Interviewer: The target is a bacterial LuxR-family regulatory protein: MKAPIAEFSRKYSLSKREQDVLTLLVSRIVNAEEISKRLGISQNTVRIHVKNINTKVGVRSKSEILSTFIGFLGTFYDIPQDLGSDLGIPLPPSARSGVDVVETN

The starting antibody's heavy (HC) and light (LC) variable domains, each numbered sequentially, are: VH: EVQLEESGPELVKPGASVKISCKASGYSFTHVSANWLRQKPGQGLEWIGWVFNRATSYNEKFKDKATLTADTSSSIVYMHLSSLTSDDNAVYFCTRTTRGGRLAYWGEGTLLTVSS VL: DILMTQTPLSLPVSLGDQASISCRSSQSLLNPFGNIKLEWYLQKPGQSPTLLIYKGSNRASGVPDRFSGSGSGTDFTLKISRVEAEDLGVYYCFQLSPSTSTFGAGTKLEVK

Co-folded model of the target and the binder:
């Protein structure tokens, strides 16, 4: 996952700390308290990083950040769309319908 | 089925700019992803770039010529071409990606003619 | 950038013949997840191109089994076991790195 995370971060202009937060989210560590412990920063700083990632990616939630990243994997790395369920990430219903980055039935 | 509707043919003067649109229908989308290509008369295909929501990537040849944007709410992607010359005369294709292929769905193409 | 060298540029055949088209990349097209990032497209006269093969060897939906893709690393081949009139046109290989993509120059498949 390092190469896709790095490429995604570069294309959305994420800072190093924002990339660190994304890495934890992709690793199924989504709780702000756990992220703050892993990175040695305050929970408020974690919330700021998540807000900044949301703005840069153009989404409104951690779930949507992950849905966008999973779509990026499917589009550019041929990783299955059901990877979100393997990562334990709840997908919104629209992410499971026919989209440019998901397999159409 | 997915259908891609490109904006109609363009006839413009040298030095002008044009904005070509590509609307996808047949699905409700969470992501907007497209590739743009061109084909000069009698020549092969050239990849211009991709857009994935707000992210973009360009063929170095086109980085100062093309700007790709997407409107996720309407599932429309745009290509803005600037400082046009007769070297830009071509058909311009938009495409959309599926799991089964990067350029799985194709528009009919937009003919661009730059004339003096 | 990854260069794609496609040969031959023109391939005259008789209907019913086998046809073989080569594509060579300047770098490996194997991604970190074991997927070959190469596709083949056919453009029939006056039409938009259509996808034939993805991931180096997988036929797209509706593509007849007389089409086969093979190869790994940097050398790839598209074969047509028995050319039919509907197969005539220009064939392109296409590499799909996450950063950039590149078409081969094309191979025109035409009747002798």
């Amino acid at each position: 996952m390092k190469a896709p995370i790095a490429e995604f971060s570069r294309k959305y202009s994420l800072s190093k700390r924002e990339q660190d937060v994304l890495t934890l989210l992709v690793s199924r560590i989504v709780n702000a308290e756990e992220i703050s412990k892993r990175l040695g920063i305050s929970q408020n700083t974690v919330r700021i990083h998540v807000k900044n990632i949301n703005t840069k990616v153009g989404v409104r939630s951690k779930s949507e950040i992950l849905s966008t990243f999973i779509g990026f994997l499917g589009t550019f790395y041929d990783i299955p769309q059901d990877l979100g369920s393997d990562l334990g990430i709840p997908l919104p219903p629209s992410a499971r319908s026919g989209v440019d980055v998901v397999e159409t039935n | 089925e997915v259908q891609l509707e490109e904006s109609g043919p363009e006839l413009v003067k040298p030095g002008a700019s044009v904005k070509i649109s590509c609307k996808a229908s047949g699905y409700s989308f969470t992501h907007v992803s497209a590739n743009w290509l061109r084909q000069k008369p009698g020549q092969g295909l050239e990849w211009i770039g991709w857009v994935f929501n707000r992210a973009t990537s360009y063929n170095e040849k086109f980085k100062d010529k093309a700007t790709l944007t997407a409107d996720t709410s309407s599932s429309i992607v745009y290509m803005h071409l600037s400082s046009l010359t007769s070297d830009d005369n071509a058909v311009y294709f938009c495409t959309r990606t599926t799991r089964g292929g990067r350029l799985a769905y194709w528009g009919e193409g937009t003919l661009l003619t730059v004339s003096s | 950038d990854i260069l794609m060298t496609q040969t031959p540029l023109s391939l005259p055949v008789s209907l019913g013949d086998q046809a073989s088209i080569s594509c060579r990349s300047s770098q490996s097209l194997l991604n970190p997840f074991g997927n070959i990032k190469l596709e083949w497209y056919l453009q029939k006269p006056g039409q938009s191109p259509t996808l034939l093969i993805y991931k180096g060897s997988n036929r797209a939906s509706g593509v007849p089994d007389r089409f086969s893709g093979s190869g790994s690393g940097t050398d790839f081949t598209l074969k047509i076991s028995r050319v039919e009139a509907e197969d005539l046109g220009v064939y392109y290989c296409f590499q799909l790195s996450p950063s950039t993509s590149t078409f081969g120059a094309g191979t025109k498949l035409e009747v002798k």

Designer: All structures and binding effects here are computed estimates that only experiments could confirm.

Interviewer: What happens with HC W50L and HC F52Y?

Designer: HC W50 rests against target K11 and F76, while HC F52 contacts G71, F72, T75 and F76 and hydrogen-bonds to Y12 through its backbone. The pair is predicted to weaken binding greatly, with no reliable pose. Leucine may cover too little, or tyrosine's hydroxyl may be awkward to bury.

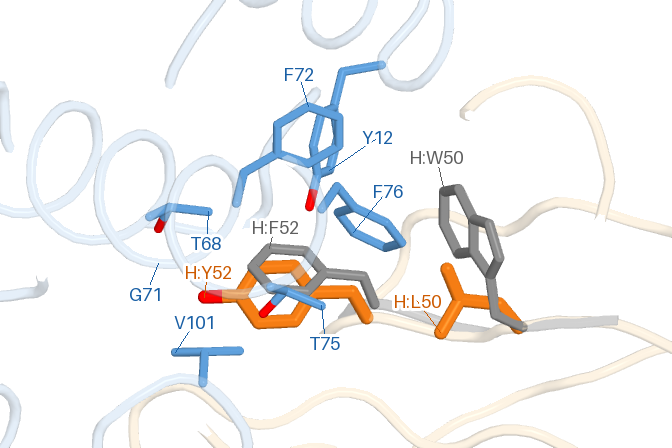
HC W50L and F52Y overlaid on the parent's pose near target F72 and F76, with old side chains gray, new ones orange and target residues blue. In every panel, a dashed line is a polar contact in that particular model; the text goes by what most predictions agree on, which may be fewer bonds.

Interviewer: And HC R54F, HC T56F and LC K37L?

Designer: HC R54 hydrogen-bonds to target T55's backbone, HC T56 grazes K11, and LC K37 forms a salt bridge with D78. This variant underperforms badly in silico. Its placement is uncertain, but the hydrophobic replacements cannot make those polar side-chain bonds.

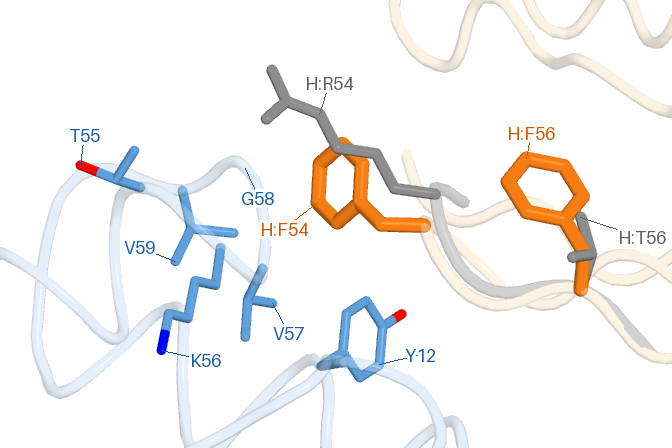
HC R54F and T56F overlaid on the parent's pose near target T55 and G58.

Interviewer: What about HC H31Y, S33L and G100R?

Designer: HC H31 touches target T68 and bonds to S67's backbone, HC S33 brushes T75, and HC G100 has no stable partner. The combination is predicted to strengthen binding and becomes the parent. In a shifted pose, the tyrosine meets target S67, T68 and P92, the leucine covers T75 and F76, and the arginine pairs with D78. Both nonpolar coverage and charge pairing may contribute.

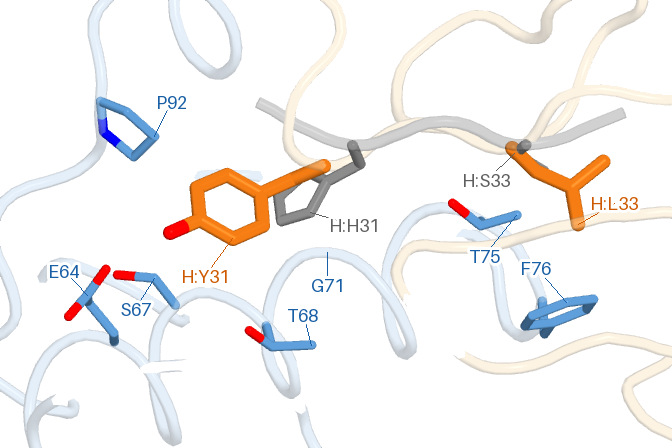
HC H31Y and S33L beside target S67, T68, T75 and F76.

Interviewer: How do HC S28D and N53H fare on that parent?

Designer: HC S28 makes no lasting contact, and HC N53 bonds to target V57's backbone. The variant outperforms in silico, so both carry forward. The aspartate only skims target P92 and S94, but the histidine settles against T68, and HC R54 gains a backbone bond with V57. The loop may seat better, though neither replacement can be credited alone.

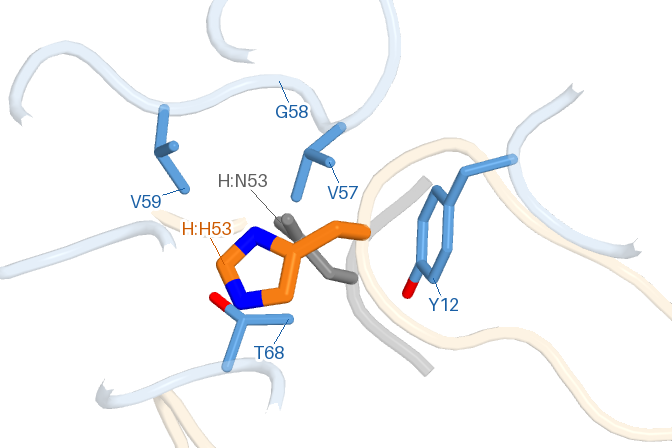
HC N53H near target V57 and T68.

Interviewer: Suppose we combine HC D28N, HC Y31M and LC P32K?

Designer: HC D28 skims target P92 and S94, HC Y31 lies against S67, T68 and P92, and LC P32 touches Y77. Predicted binding weakens sharply, and no convincing pose emerges. Exchanging two rings for flexible side chains might cost shape complementarity.

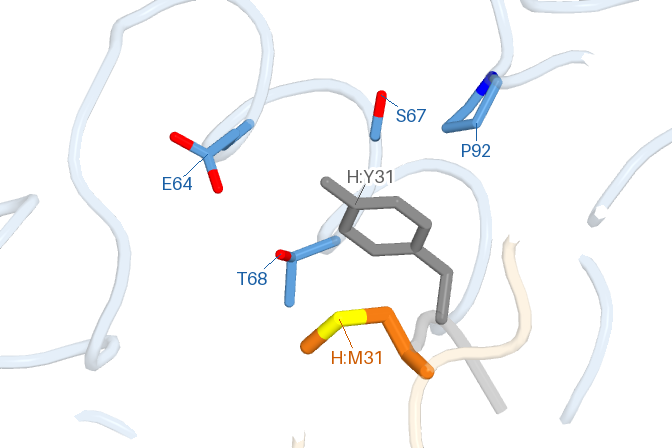
HC Y31M overlaid on the parent's pose near target S67, T68 and P92.

Interviewer: What do HC W50F and G101L do?

Designer: HC W50 spans target K11 and F76, and HC G101 lightly touches G74 and T75. Together the replacements are predicted to weaken binding substantially. Phenylalanine keeps F76 but loses K11, leucine finds no partner, and HC R54 loses its bonds to T55 and V57. Tryptophan's larger ring may be needed to bridge the patch.

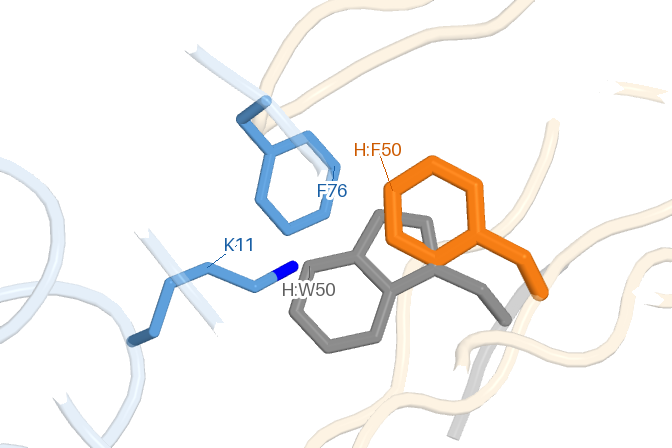
HC W50F beside target K11 and F76.

Interviewer: And HC R54I with LC S61G?

Designer: HC R54 bonds to the backbones of target T55 and V57, while LC S61 has no consistent contact. In silico, this underperforms by a wide margin. Isoleucine touches V57 but makes neither bond, although the glycine gains backbone bonds with target V102 and T104. As with phenylalanine earlier, losing arginine's hydrogen-bond donors is a plausible cost.

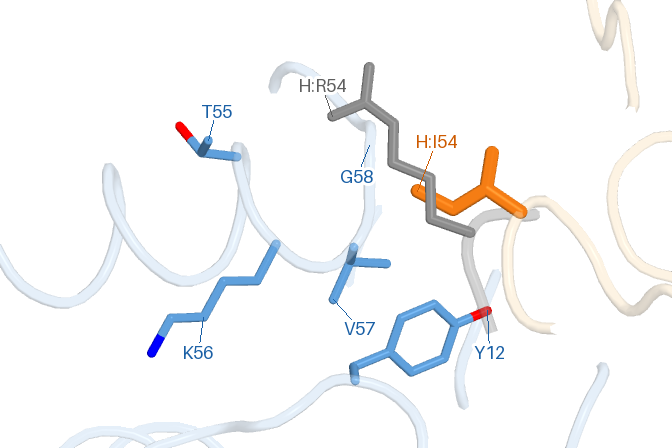
HC R54I near target T55, V57 and G58.

Interviewer: How about HC Y27F and LC N31T?

Designer: HC Y27 grazes target S94, A95 and V99, and LC N31 bonds to Y77's backbone. The variant underperforms in silico. The phenylalanine has no steady partner, and the threonine touches Y77 without the bond, perhaps for lack of reach. The pose also moves, separating HC R100 from target D78.

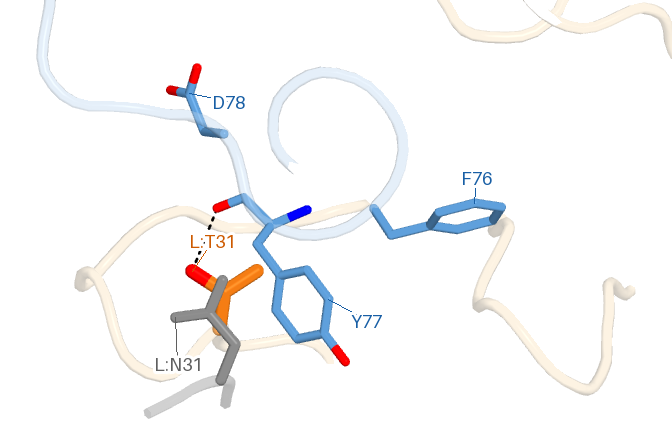
LC N31T beside target F76, Y77 and D78.

Interviewer: What comes of HC D28S and LC K37R?

Designer: HC D28 is at the interface's edge, near target P92 and S94; LC K37 now bonds to T75's backbone and touches F76. These replacements are predicted to weaken binding markedly. The serine makes no stable contact, and the arginine only brushes F76 and D78, without the T75 bond. Keeping the positive charge may not preserve the geometry.

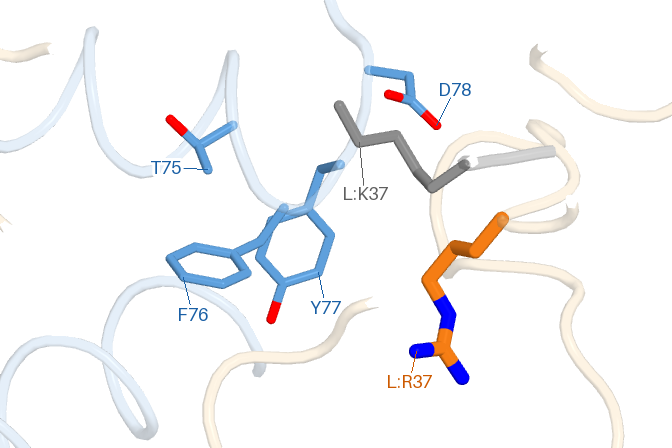
LC K37R near target T75, F76 and D78.

Interviewer: What about HC A55S, LC S61L and LC S99G?

Designer: HC A55 nestles against target K11 and Y12, LC S61 lacks a regular partner, and LC S99 just reaches E7 and K11. The variant severely underperforms in silico and yields no dependable pose. Serine may be too polar for alanine's spot, but no cause can be singled out.

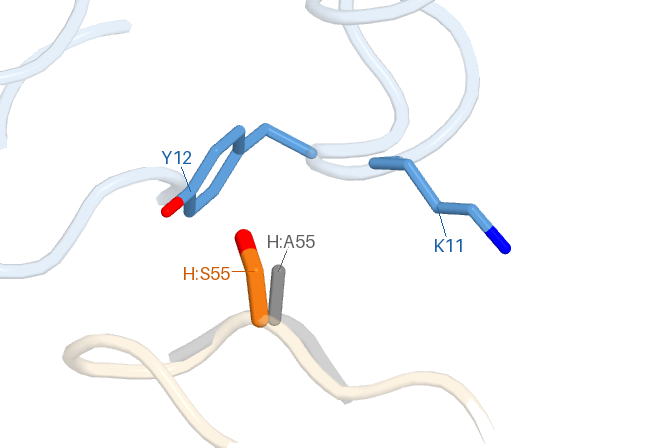
HC A55S overlaid on the parent's pose beside target K11 and Y12.

Interviewer: And HC G101Y with LC P98I?

Designer: HC G101 sits by target G74 and T75, and LC P98 fits against E7, F72 and F76. Binding is predicted to weaken greatly, with the complex left unresolved. Tyrosine could crowd the glycine's site, and removing proline could loosen the light-chain loop.

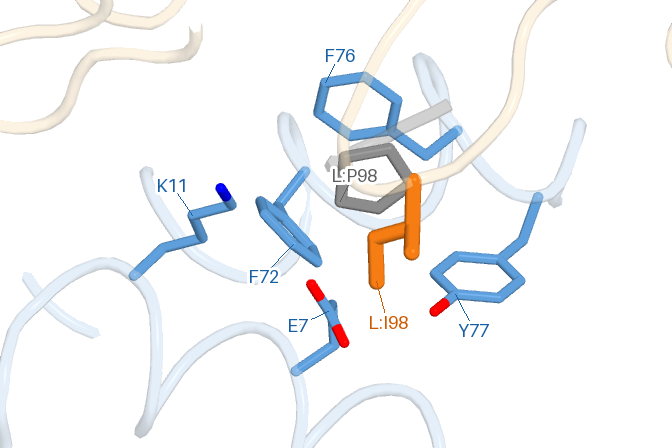
LC P98I overlaid on the parent's pose near target E7, F72 and F76.

Interviewer: How does a variant with HC Y31I, F52Y and S57K compare?

Designer: HC Y31 contacts target S67, T68 and P92, HC F52 lies on T68, G71 and F72, and HC S57 hydrogen-bonds to K11. It underperforms heavily in silico, without a trustworthy pose. Lysine could repel target K11, and the added hydroxyl at HC 52 is again suspect, though never tested alone.

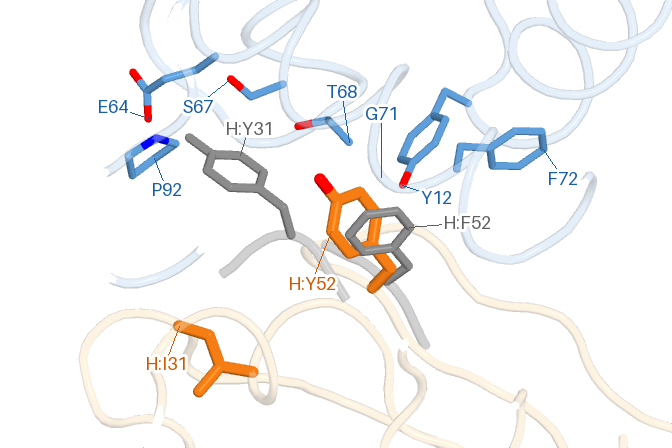
HC Y31I and F52Y overlaid on the parent's pose near target T68, F72 and P92.

Interviewer: What does LC P32I do by itself?

Designer: The proline leans on target Y77. Replacing it is predicted to weaken binding. Isoleucine touches target P4 instead, and HC R54 loses its hold on V57. Proline probably shapes this loop against Y77, which would also fit the earlier lysine variant.

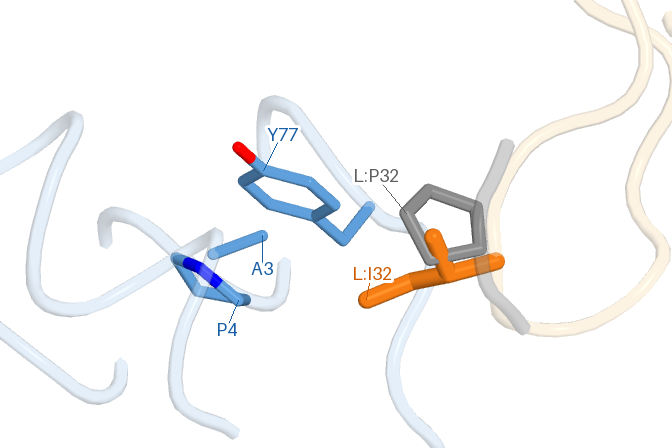
LC P32I near target P4 and Y77.

Interviewer: And HC L33P by itself?

Designer: The leucine covers target T75 and F76. This variant outperforms in silico and becomes the parent. Proline touches the same residues, while LC P98 regains Y77 and some other light-chain packing is lost. The contacts don't clearly explain the gain; proline may hold the loop in a favorable shape.

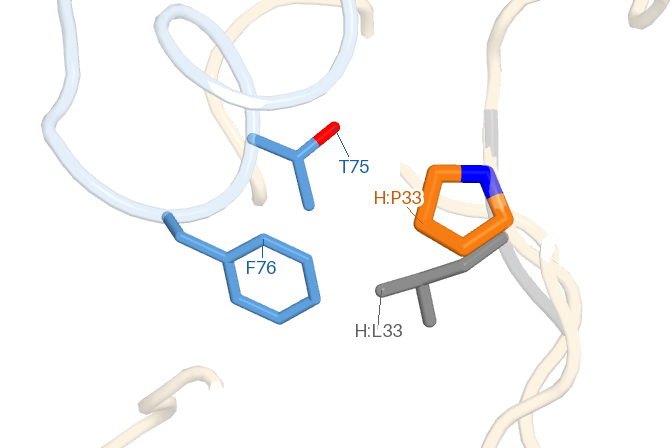
HC L33P beside target T75 and F76.

Interviewer: What happens with HC R100I and LC P98S?

Designer: HC R100 touches target P80 and holds D78 by a salt bridge and a bond to its backbone; LC P98 meets E7, F72, F76 and Y77. The pair is predicted to weaken binding drastically, and no pose is reliable. Isoleucine cannot pair with aspartate, and serine lacks proline's rigid, nonpolar ring, so either could be responsible.

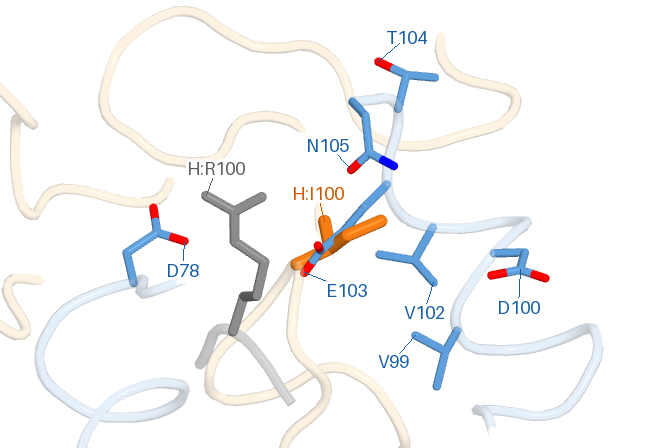
HC R100I overlaid on the parent's pose near target D78 and D100.

Interviewer: What about HC Y31F and F52G?

Designer: HC Y31 still contacts target S67, T68 and P92, and HC F52 covers T68, G71 and F72. The variant underperforms greatly in silico, with no credible placement. Deleting the ring at HC 52 probably leaves a cavity, so this says little about the hydroxyl at HC 31.

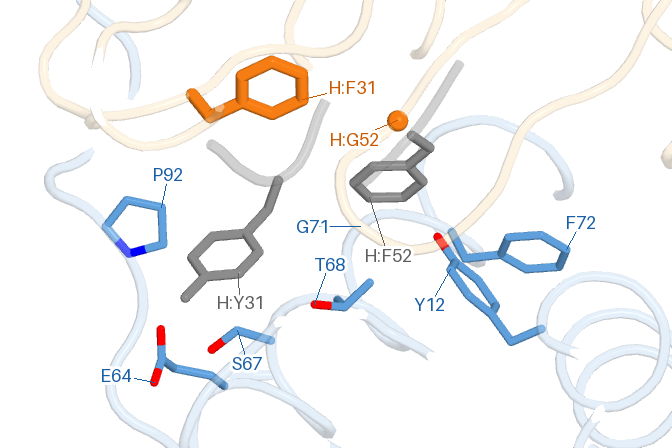
HC Y31F and F52G overlaid on the parent's pose near target T68, G71 and F72.

Interviewer: And HC S57W with G101T?

Designer: HC S57 bonds to target K11, and HC G101 grazes G74 and T75. Binding is predicted to weaken considerably. Tryptophan reaches target K11, Y12, F72 and F76 but lacks the hydrogen bond, and threonine has no stable partner. The pose shifts, pulling HC Y31 off T68 and HC P33 off T75, so the added bulk may displace useful contacts.

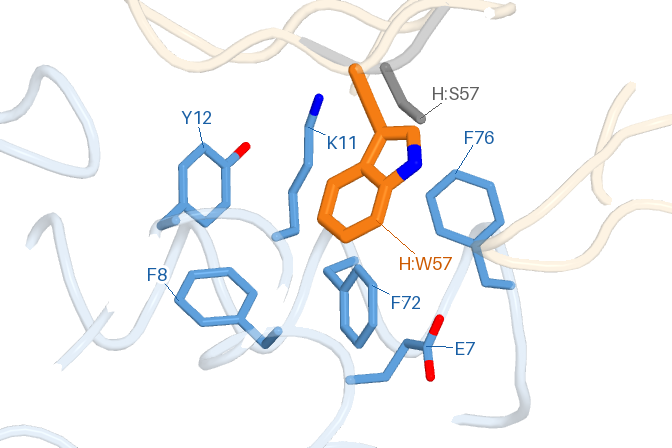
HC S57W near target K11, Y12, F72 and F76, with the parent overlaid on the new pose.

Interviewer: Which design comes out best overall?

Designer: The one carrying HC S28D, H31Y, S33P, N53H and G100R, with the light chain unchanged. It far outperforms the start in silico, and its modelled interface is confident: VH: EVQLEESGPELVKPGASVKISCKASGYDFTYVPANWLRQKPGQGLEWIGWVFHRATSYNEKFKDKATLTADTSSSIVYMHLSSLTSDDNAVYFCTRTTRRGRLAYWGEGTLLTVSS VL: DILMTQTPLSLPVSLGDQASISCRSSQSLLNPFGNIKLEWYLQKPGQSPTLLIYKGSNRASGVPDRFSGSGSGTDFTLKISRVEAEDLGVYYCFQLSPSTSTFGAGTKLEVK

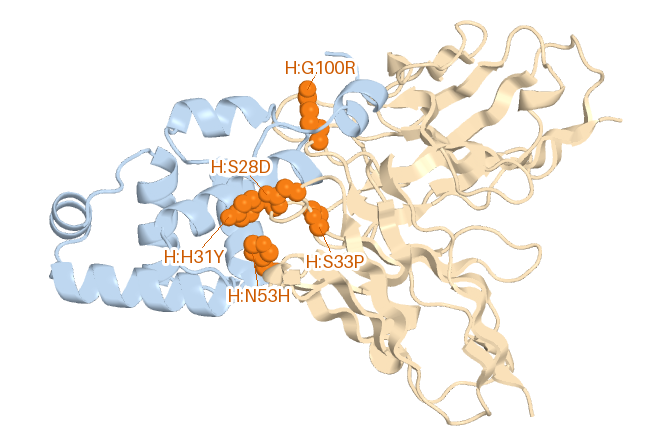
The whole final complex, with the target pale blue, the binder pale orange and side chains that differ from the start as orange spheres.

Interviewer: So what does this target want from a binder?

Designer: The predictions favor rings along the helical surface from target S67 to Y77: aromatic side chains at HC Y31, W50 and F52, histidine at HC 53, and compact prolines at HC 33, LC 32 and LC 98.

Around that core, they favor well-placed polar groups: HC R100 for target D78, HC R54 for the T55 and V57 backbones, HC S57 for K11, and LC N31 and K37 for the Y77 and T75 backbones.

They argue against making those polar positions hydrophobic, shrinking the aromatic core, or enlarging HC A55, S57 or G101. Even conservative replacements appear in variants that underperform. Most of these preferences are inferred from combined changes; only the prolines at HC 33 and LC 32 are supported by single replacements.